The target is a DUF7716 domain-containing protein from Burkholderiales, and the sequence used may represent only one domain of it. Its binding site is a largely helical surface with adjoining loops, here paired with a nanobody of 112 residues. All structures and outcomes below are computed, and none has been measured.

Target sequence: MKTYRSVQDLLDELDSLDWDSALFVDHRAWMADPWHAEILLLEGDDELEDVAPGTHLPKIAKSRNMRQLFDMQTFRGIVEFERRRNSTASLADIVFAVNYYREMDDFYDPQD

Starting nanobody: EVQLVESGGGLVQAGGSLRLSCVASGIEDGLLWGAWYRQPPGNERDWVATIFLSSTHYADSVKGRFTVSRDNAKNTLYLQMNSLEPEDTATYYCWDFRNRIWGQGTLVTVSS

Co-folded model of the target and the binder:
């Protein structure tokens, strides 16, 4: 288990993170201020499979009023797609692409 | 040059309504990811509402009373404020997440 205090801190470690992990946020805090929203990383079956009864939500995420943002594979895919599309992508561009995928279930591509 | 200009603030009695506007200029598709913040006198700037594409999110203190919306053709973000309370007195700021710019603010004063 690991906690990030900012998206920038998460992105700085992204290449070293376990691909069998998932990211959790308080969705209201994320939408209000994604730059400073706390991000919970849960790694491996031990943490991810310890779920609240009748749900797929890990107990530790539920106790923090958090829900899954993405699994790591999807999150990395979004970041990599945006970075290939825009080699100078800012932190704001990355977070926009993440939220776009979350709403649209598709990668952000402004040429559409 | 990118600018955000708020308008619509003023003095209103408790229980009343106001509609704030924020016009983005100098960018195409500005405020696709926009927010309203407010700064009460002598206090920190607080998040009020966010719009991302068509989805909207609100602080608990305004949920059910305030509505954020966007007119894409006018590149304008709105905040409809109903059932205003003296605690809503603040300078209201528009924020564009992608361009990371603030408007100059519009003062709302709610009298009892």
């Amino acid at each position: 288990m690991k906690t990030y205090r900012s998206v920038q801190d998460l992105l700085d470690e992204l290449d070293s993170l376990d691909w069998d992990s998932a990211l959790f946020v308080d969705h209201r805090a994320w939408m209000a201020d994604p730059w400073h929203a706390e991000i919970l990383l849960l790694e491996g079956d031990d943490e991810l499979e310890d779920v609240a009864p009748g749900t797929h939500l890990p107990k530790i995420a539920k106790s923090r009023n958090m829900r899954q943002l993405f699994d790591m594979q999807t999150f990395r895919g979004i970041v990599e797609f945006e970075r290939r599309r825009n080699s100078t992508a800012s932190l704001a561009d990355i977070v926009f692409a993440v939220n776009y995928y979350r709403e649209m279930d598709d990668f952000y591509d402004p040429q559409d | 040059e990118v600018q955000l200009v708020e308008s619509g603030g003023g003095l209103v009695q408790a229980g009343g309504s106001l509609r704030l506007s924020c016009v983005a200029s100098g960018i195409e598709d500005g405020l696709l990811w926009g927010a309203w913040y407010r700064q009460p006198p002598g206090n920190e700037r607080d998040w009020v509402a966010t719009i991302f594409l068509s989805s909207t999110h609100y602080a608990d203190s305004v949920k059910g009373r305030f509505t954020v919306s966007r007119d894409n053709a006018k590149n304008t973000l709105y905040l409809q404020m109903n059932s205003l309370e003296p605690e809503d007195t603040a300078t209201y700021y528009c924020w564009d997440f992608r361009n990371r710019i603030w408007g100059q603010g519009t003062l709302v004063t709610v009298s009892s």

Numbering runs sequentially along each chain, without an antibody scheme. The site includes the target's nonpolar and aromatic M31, A32, P34, W35, F96 and Y100, together with its charged R28, D93 and E103. Each mutant is compared with the working design, the best so far, which is the starting nanobody until a mutant displaces it. Replacements are always in the binder.

The first replacement is F to I at position 52 in CDR2, where the ring rests against target F96, N99, Y100 and E103. Its predicted effect on binding is unfavorable. The mutant cannot be placed on the target with confidence, perhaps because a branched aliphatic side chain is a poor substitute for a broad ring.

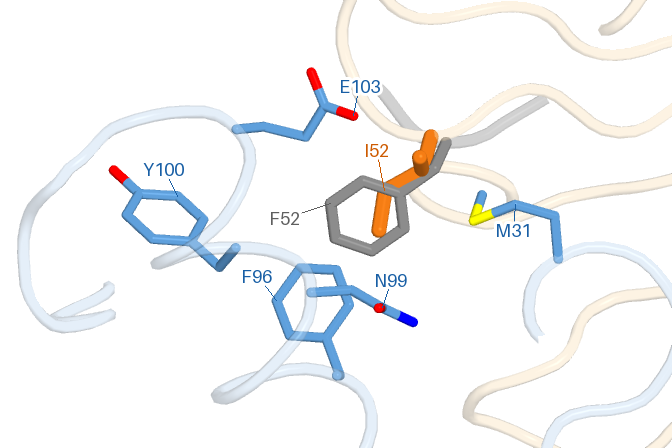
F to I at position 52 near target F96, N99, Y100 and E103, with the old side chain gray, the new one orange and target residues blue. Here and below, any dashes link polar atoms that lie close in one sampled model; the description keeps to bonds found in a majority of the models.

In CDR3, F to Y at position 97 alters a ring that lies against target P34 and W35. This leaves the modelled hold on the target far tighter, and the mutant becomes the working design. Tyrosine keeps both contacts, adds packing against target A32 and hydrogen bonds to the backbone of target M31 and A32. The added hydroxyl probably anchors a ring that already fits.

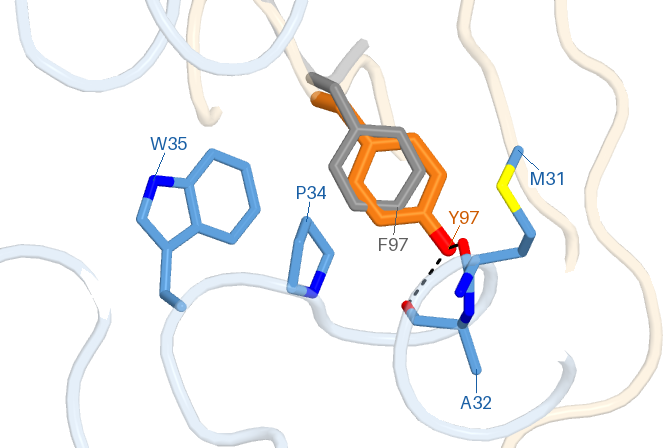
F to Y at position 97, with target M31, A32, P34 and W35.

S to G at position 54 in CDR2 concerns a serine that hydrogen bonds to target E103 through both backbone and side chain. The replacement hurts predicted binding. Glycine makes no lasting contact, and its flexibility may unsettle the turn that faces this carboxylate.

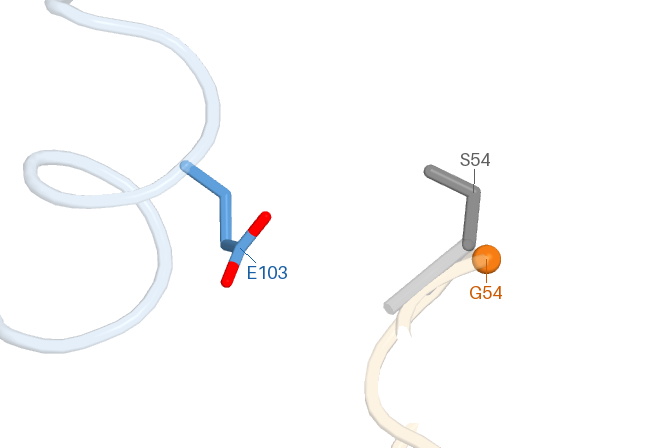
S to G at position 54, with target E103.

The binder's R100, in CDR3, leans on target W35. With R to V at position 100, the binder is expected to bind less avidly. Valine only grazes target A92, and the backbone bond from binder S54 to target E103 disappears, although binder R98 gains packing against target Y108. The lost tryptophan contact may matter in this setting.

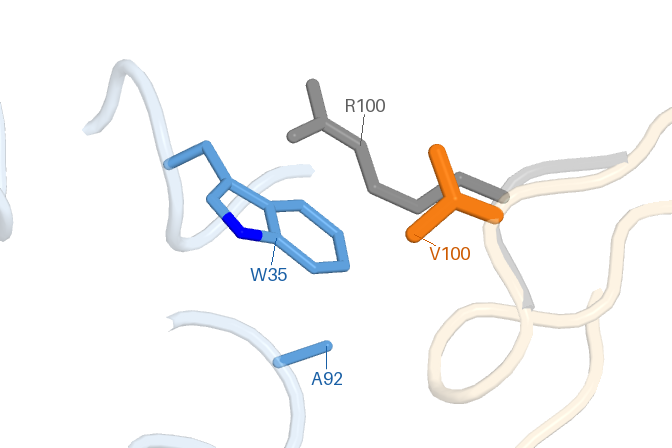
R to V at position 100, with target W35 and A92.

H to R at position 57 changes a CDR2 residue in contact with target M31. The computed effect is strongly unfavorable. No reliable binding arrangement emerges. A long, positive side chain plausibly suits neither the methionine nor the nearby target R28.

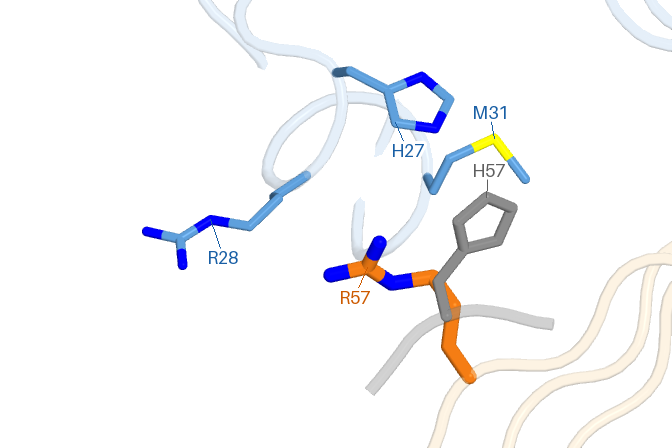
H to R at position 57, with target H27, R28 and M31.

Its neighbor is changed by Y to T at position 58, where tyrosine only brushes target R28. The predicted hold becomes looser. Threonine has no persistent contact, and binder S54 loses its backbone bond to target E103. So marginal a starting contact explains little, and the effect may be indirect.

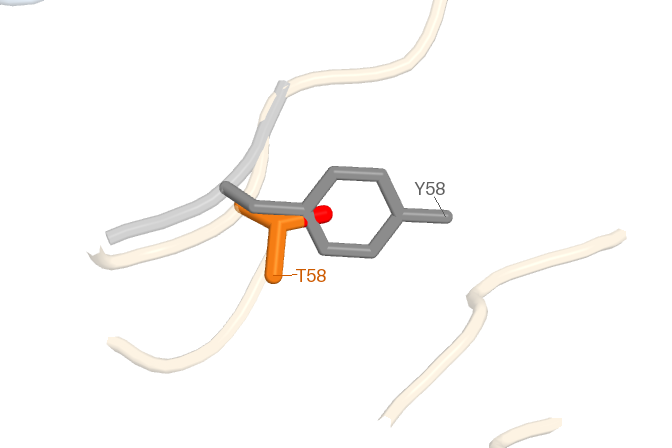
Y to T at position 58, with no target residue close enough to be drawn.

The next mutant combines S to E at position 54 with H to V at position 57, whose old residues bond to target E103 and touch target M31, respectively. The pair helps predicted binding and is carried forward in the working design. Glutamate keeps only the backbone bond to target E103, while valine fits against target R28 and M31. Binder L32 and T50 gain packing against target F96 and M31, respectively, and binder Y58 forms a backbone bond to target R28. Binder Y37 and Y97 lose their respective bonds to the backbone of target A32 and M31, but binder K63 no longer sits near the like charge of target R28. The interface seems to settle differently, and neither replacement can be credited alone.

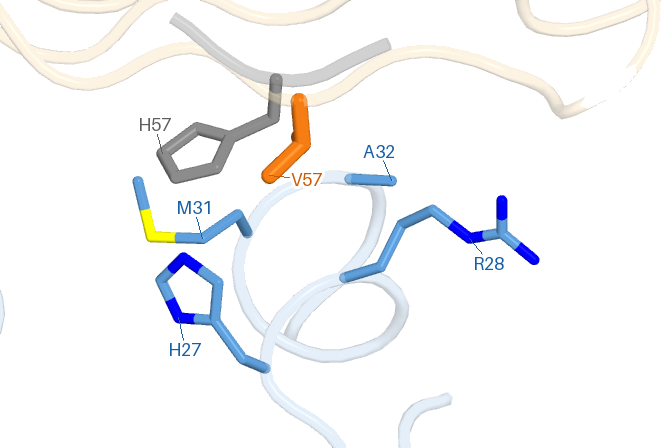
H to V at position 57, with target H27, R28, M31 and A32.

W to F at position 33 in CDR1 is paired with Y to G at position 58. The tryptophan spans target P34, W35, V95 and F96, and the tyrosine's backbone bonds to target R28. This mutant is expected to bind far less avidly. Glycine retains the backbone bond, but phenylalanine no longer reaches target V95, and binder W47 and E54 lose contact with target R28 and E103, respectively. An underfilled hydrophobic patch and a more flexible CDR2 could both contribute.

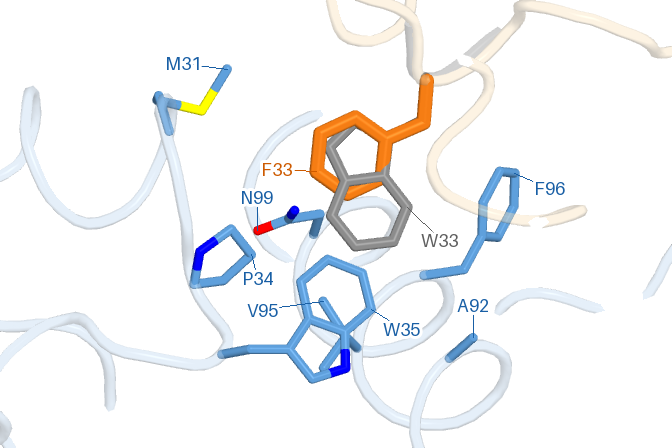
W to F at position 33, with target residues including P34, W35, V95 and F96.

W to P at position 33 changes the same tryptophan, alongside S to N at position 55, where serine hydrogen bonds to target E103. The prediction is strongly unfavorable. The model finds no convincing placement for the mutant. Proline removes the large ring and constrains the backbone, a likely cause, though asparagine may share the responsibility.

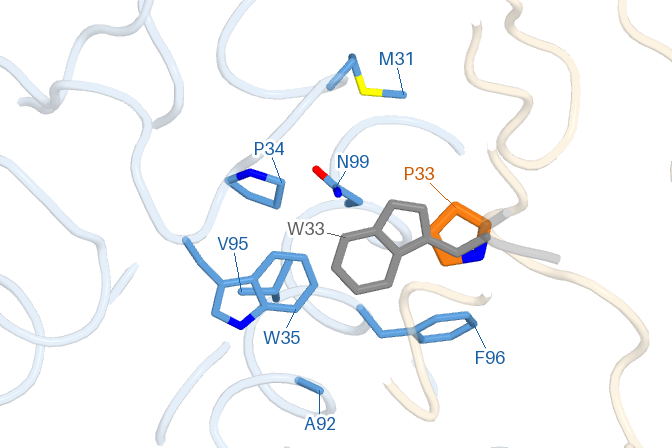
W to P at position 33, with target residues including P34, W35, V95 and F96.

Y to R at position 97 accompanies R to F at position 98. The tyrosine touches target A32 and W35 and bonds to the former's backbone. The arginine, though near the positive target R85, forms a salt bridge with target D93, lies against target F96 and bonds to target Y108. Together the replacements leave the modelled hold far looser. No trustworthy arrangement is found, presumably because a charge now faces a nonpolar patch while the target's aspartate loses its partner.

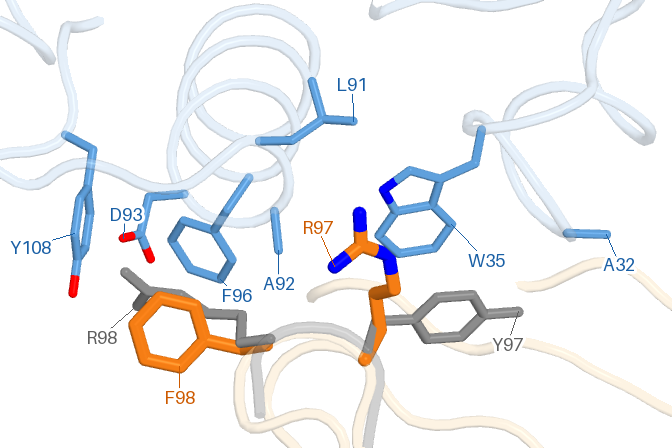
Y to R at position 97 and R to F at position 98, laid onto the earlier design's pose, with target residues including A32, W35, D93 and Y108.

F to Q at position 52 comes with L to F at position 53. The old phenylalanine now covers target M31, F96, N99 and Y100, and the leucine meets target Y100, E103 and M104. The pair greatly hurts predicted binding. Glutamine touches only target N99, while the new ring keeps the leucine's contacts and extends to target F96 and N99. A ring one position along apparently does not compensate, although the two effects cannot be separated.

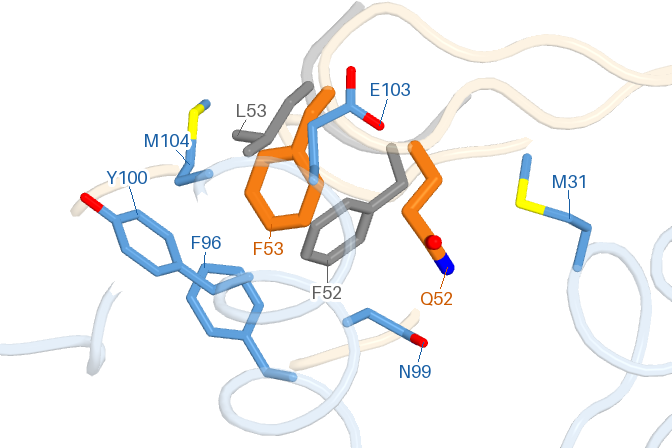
F to Q at position 52 and L to F at position 53, with target M31, F96, N99, Y100, E103 and M104.

V to N at position 57 alters the side chain resting on target R28 and M31. In the model, the binder then binds much less avidly. Asparagine still touches target R28 and bonds to its backbone, but leaves target M31, and binder W47, E54 and Y97 each lose a contact. A new hydrogen bond seems a poor exchange for nonpolar packing against the methionine.

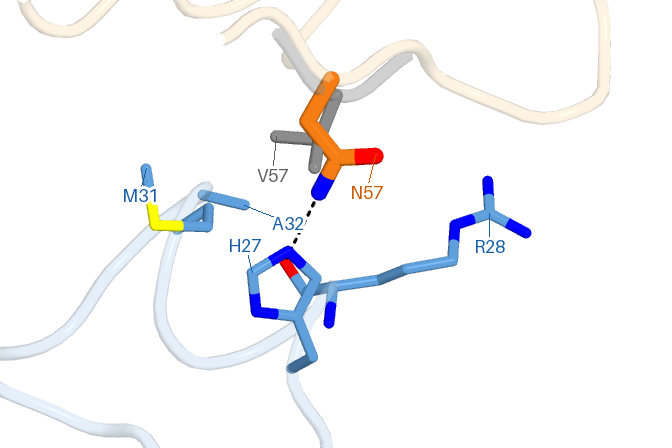
V to N at position 57, with target H27, R28, M31 and A32.

L to M at position 32, a CDR1 residue touching target F96, is combined with F to I at position 52, whose ring shares that partner. The computed effect is strongly unfavorable. Methionine preserves the leucine's contact, whereas isoleucine keeps target M31 and N99 but loses target F96 and Y100. Since isoleucine was also detrimental alone, the missing ring is the likelier cause.

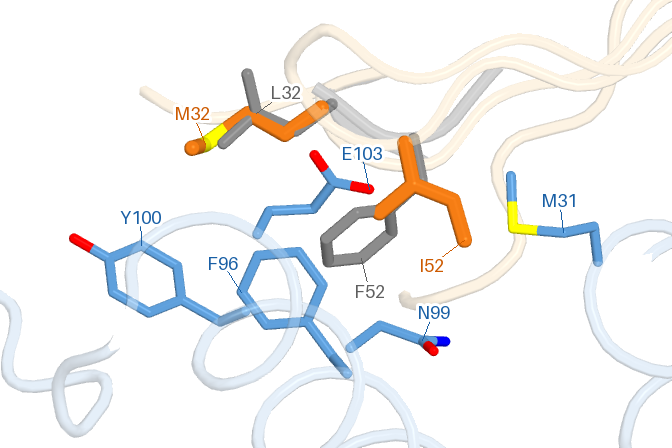
L to M at position 32 and F to I at position 52, with target M31, F96, N99, Y100 and E103.

S to T at position 55 is joined by R to V at position 100. The serine bonds to target E103, and the arginine now only skims target W35. The predicted hold stays about as it was, and the working design is retained. Threonine's hydroxyl preserves the bond, while valine makes no regular contact. The same valine was costly earlier, so arginine may matter less once its contact has faded, unless threonine offsets the loss.

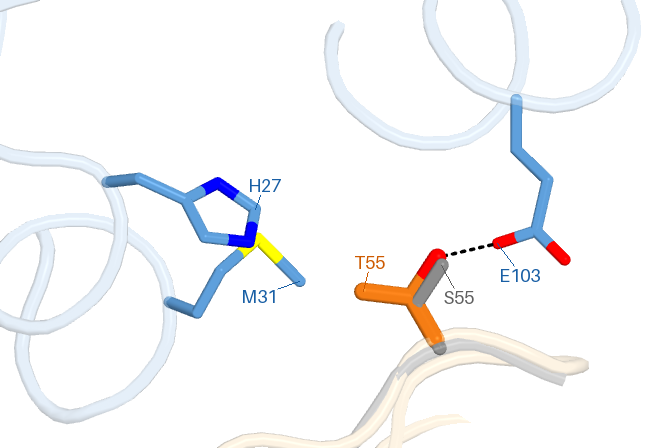
S to T at position 55, with target H27, M31 and E103.

T to I at position 50 changes a CDR2 residue that sits against target M31. This severely hurts computed binding. Isoleucine contacts target A32 instead, and binder E54 loses its backbone bond to target E103. The bulkier side chain may displace the loop, so added hydrophobicity is no assurance of fit.

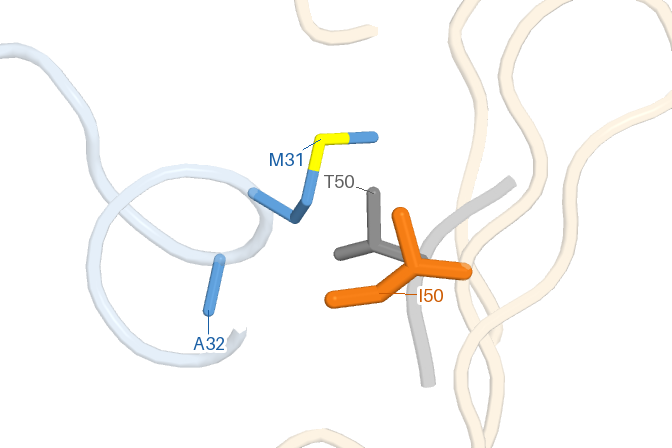
T to I at position 50, with target M31 and A32.

L to F at position 32 and F to H at position 52 together alter two residues that converge on target F96. The mutant is predicted to bind far less avidly. Neither new side chain holds a stable contact. Crowding at the first position or polarity at the second could be responsible.

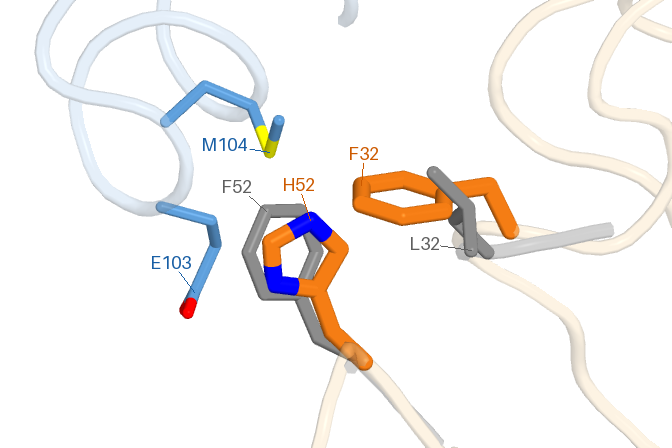
L to F at position 32 and F to H at position 52, with the old binder laid onto the new pose and target E103 and M104 drawn.

D to T at position 29 affects a CDR1 residue that scarcely reaches target Y108. It has essentially no predicted effect and is not kept. Threonine is just as peripheral, which probably explains the tolerance, although binder R100 regains packing against target W35.

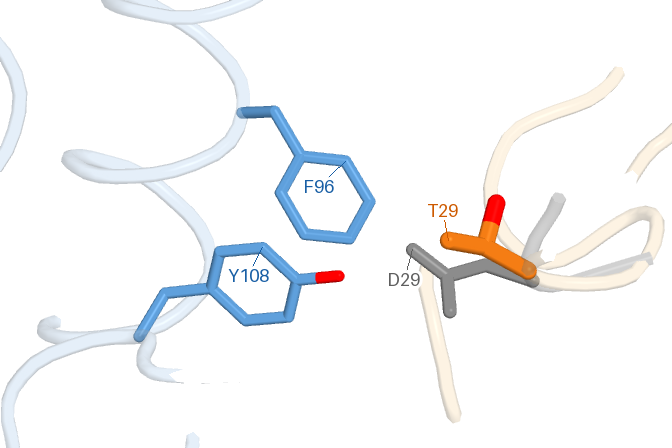
D to T at position 29, with target F96 and Y108.

F to H at position 52 is now made alone, changing the ring that covers target M31, F96, N99 and Y100. It leaves the modelled hold much looser. Histidine keeps the first three contacts and touches and hydrogen bonds to target E103, but loses target Y100. Aromaticity alone thus appears insufficient, and the site seems to prefer the larger, nonpolar ring.

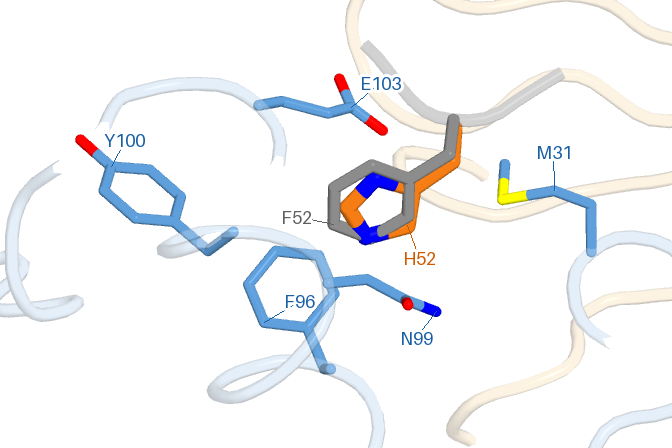
F to H at position 52, with target M31, F96, N99, Y100 and E103.

E to G at position 54 is paired with Y to F at position 97. The glutamate's backbone bonds to target E103, while the tyrosine touches target A32 and W35 and bonds to the former's backbone. The combination greatly hurts predicted binding. Glycine loses its hold on the target, and phenylalanine retains only packing against target A32. Both probably contribute, in keeping with the earlier single replacements at these positions.

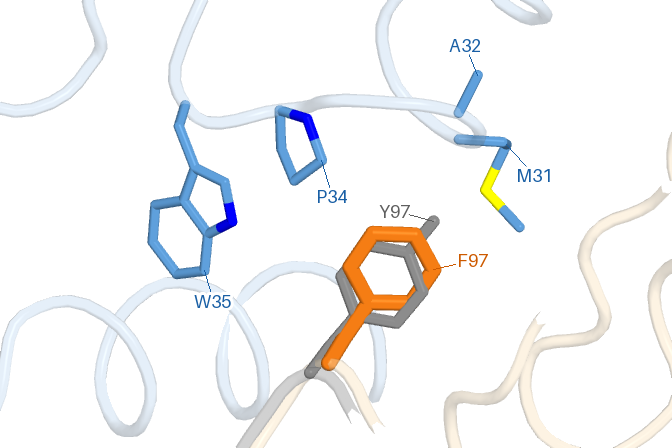
Y to F at position 97, with target M31, A32, P34 and W35.

The best design overall therefore carries F to Y at position 97, S to E at position 54 and H to V at position 57. It is predicted to bind far better than the starting nanobody, with a confidently modelled interface.

Final nanobody: EVQLVESGGGLVQAGGSLRLSCVASGIEDGLLWGAWYRQPPGNERDWVATIFLESTVYADSVKGRFTVSRDNAKNTLYLQMNSLEPEDTATYYCWDYRNRIWGQGTLVTVSS

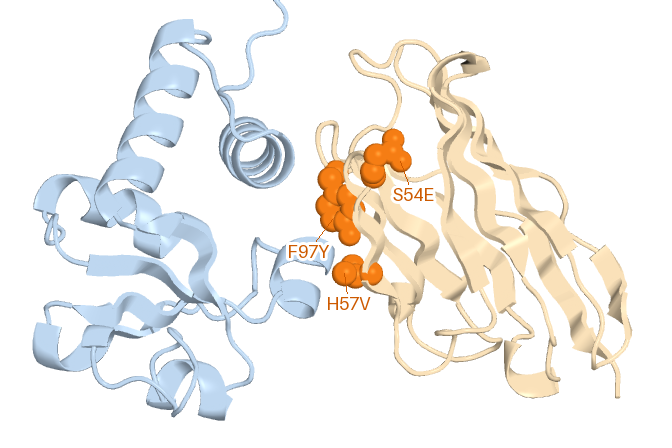
The final complex, with the target pale blue, the binder pale orange and side chains that differ from the start as orange spheres.

The predictions favor a binder that covers this target's hydrophobic surface with well-matched rings. They prefer phenylalanine at position 52, over target F96 and Y100, and tyrosine at position 97, packing near target W35 while bonding to the backbone of target A32. Tryptophan at position 33, spanning target P34, W35, V95 and F96, and arginine at position 98, paired with target D93, also appear important, though each was changed only in combination. Near target M31, the model favors compact side chains, threonine at position 50 and valine at position 57. Target E103 is best met by the backbone of position 54 and a small hydroxyl side chain at position 55, while positions 29 and, in some settings, 100 allow more freedom. The predictions argue against smaller or more polar residues at position 52, isoleucine at position 50, arginine or asparagine at position 57, glycine at position 54 and removal of the tyrosine at position 58.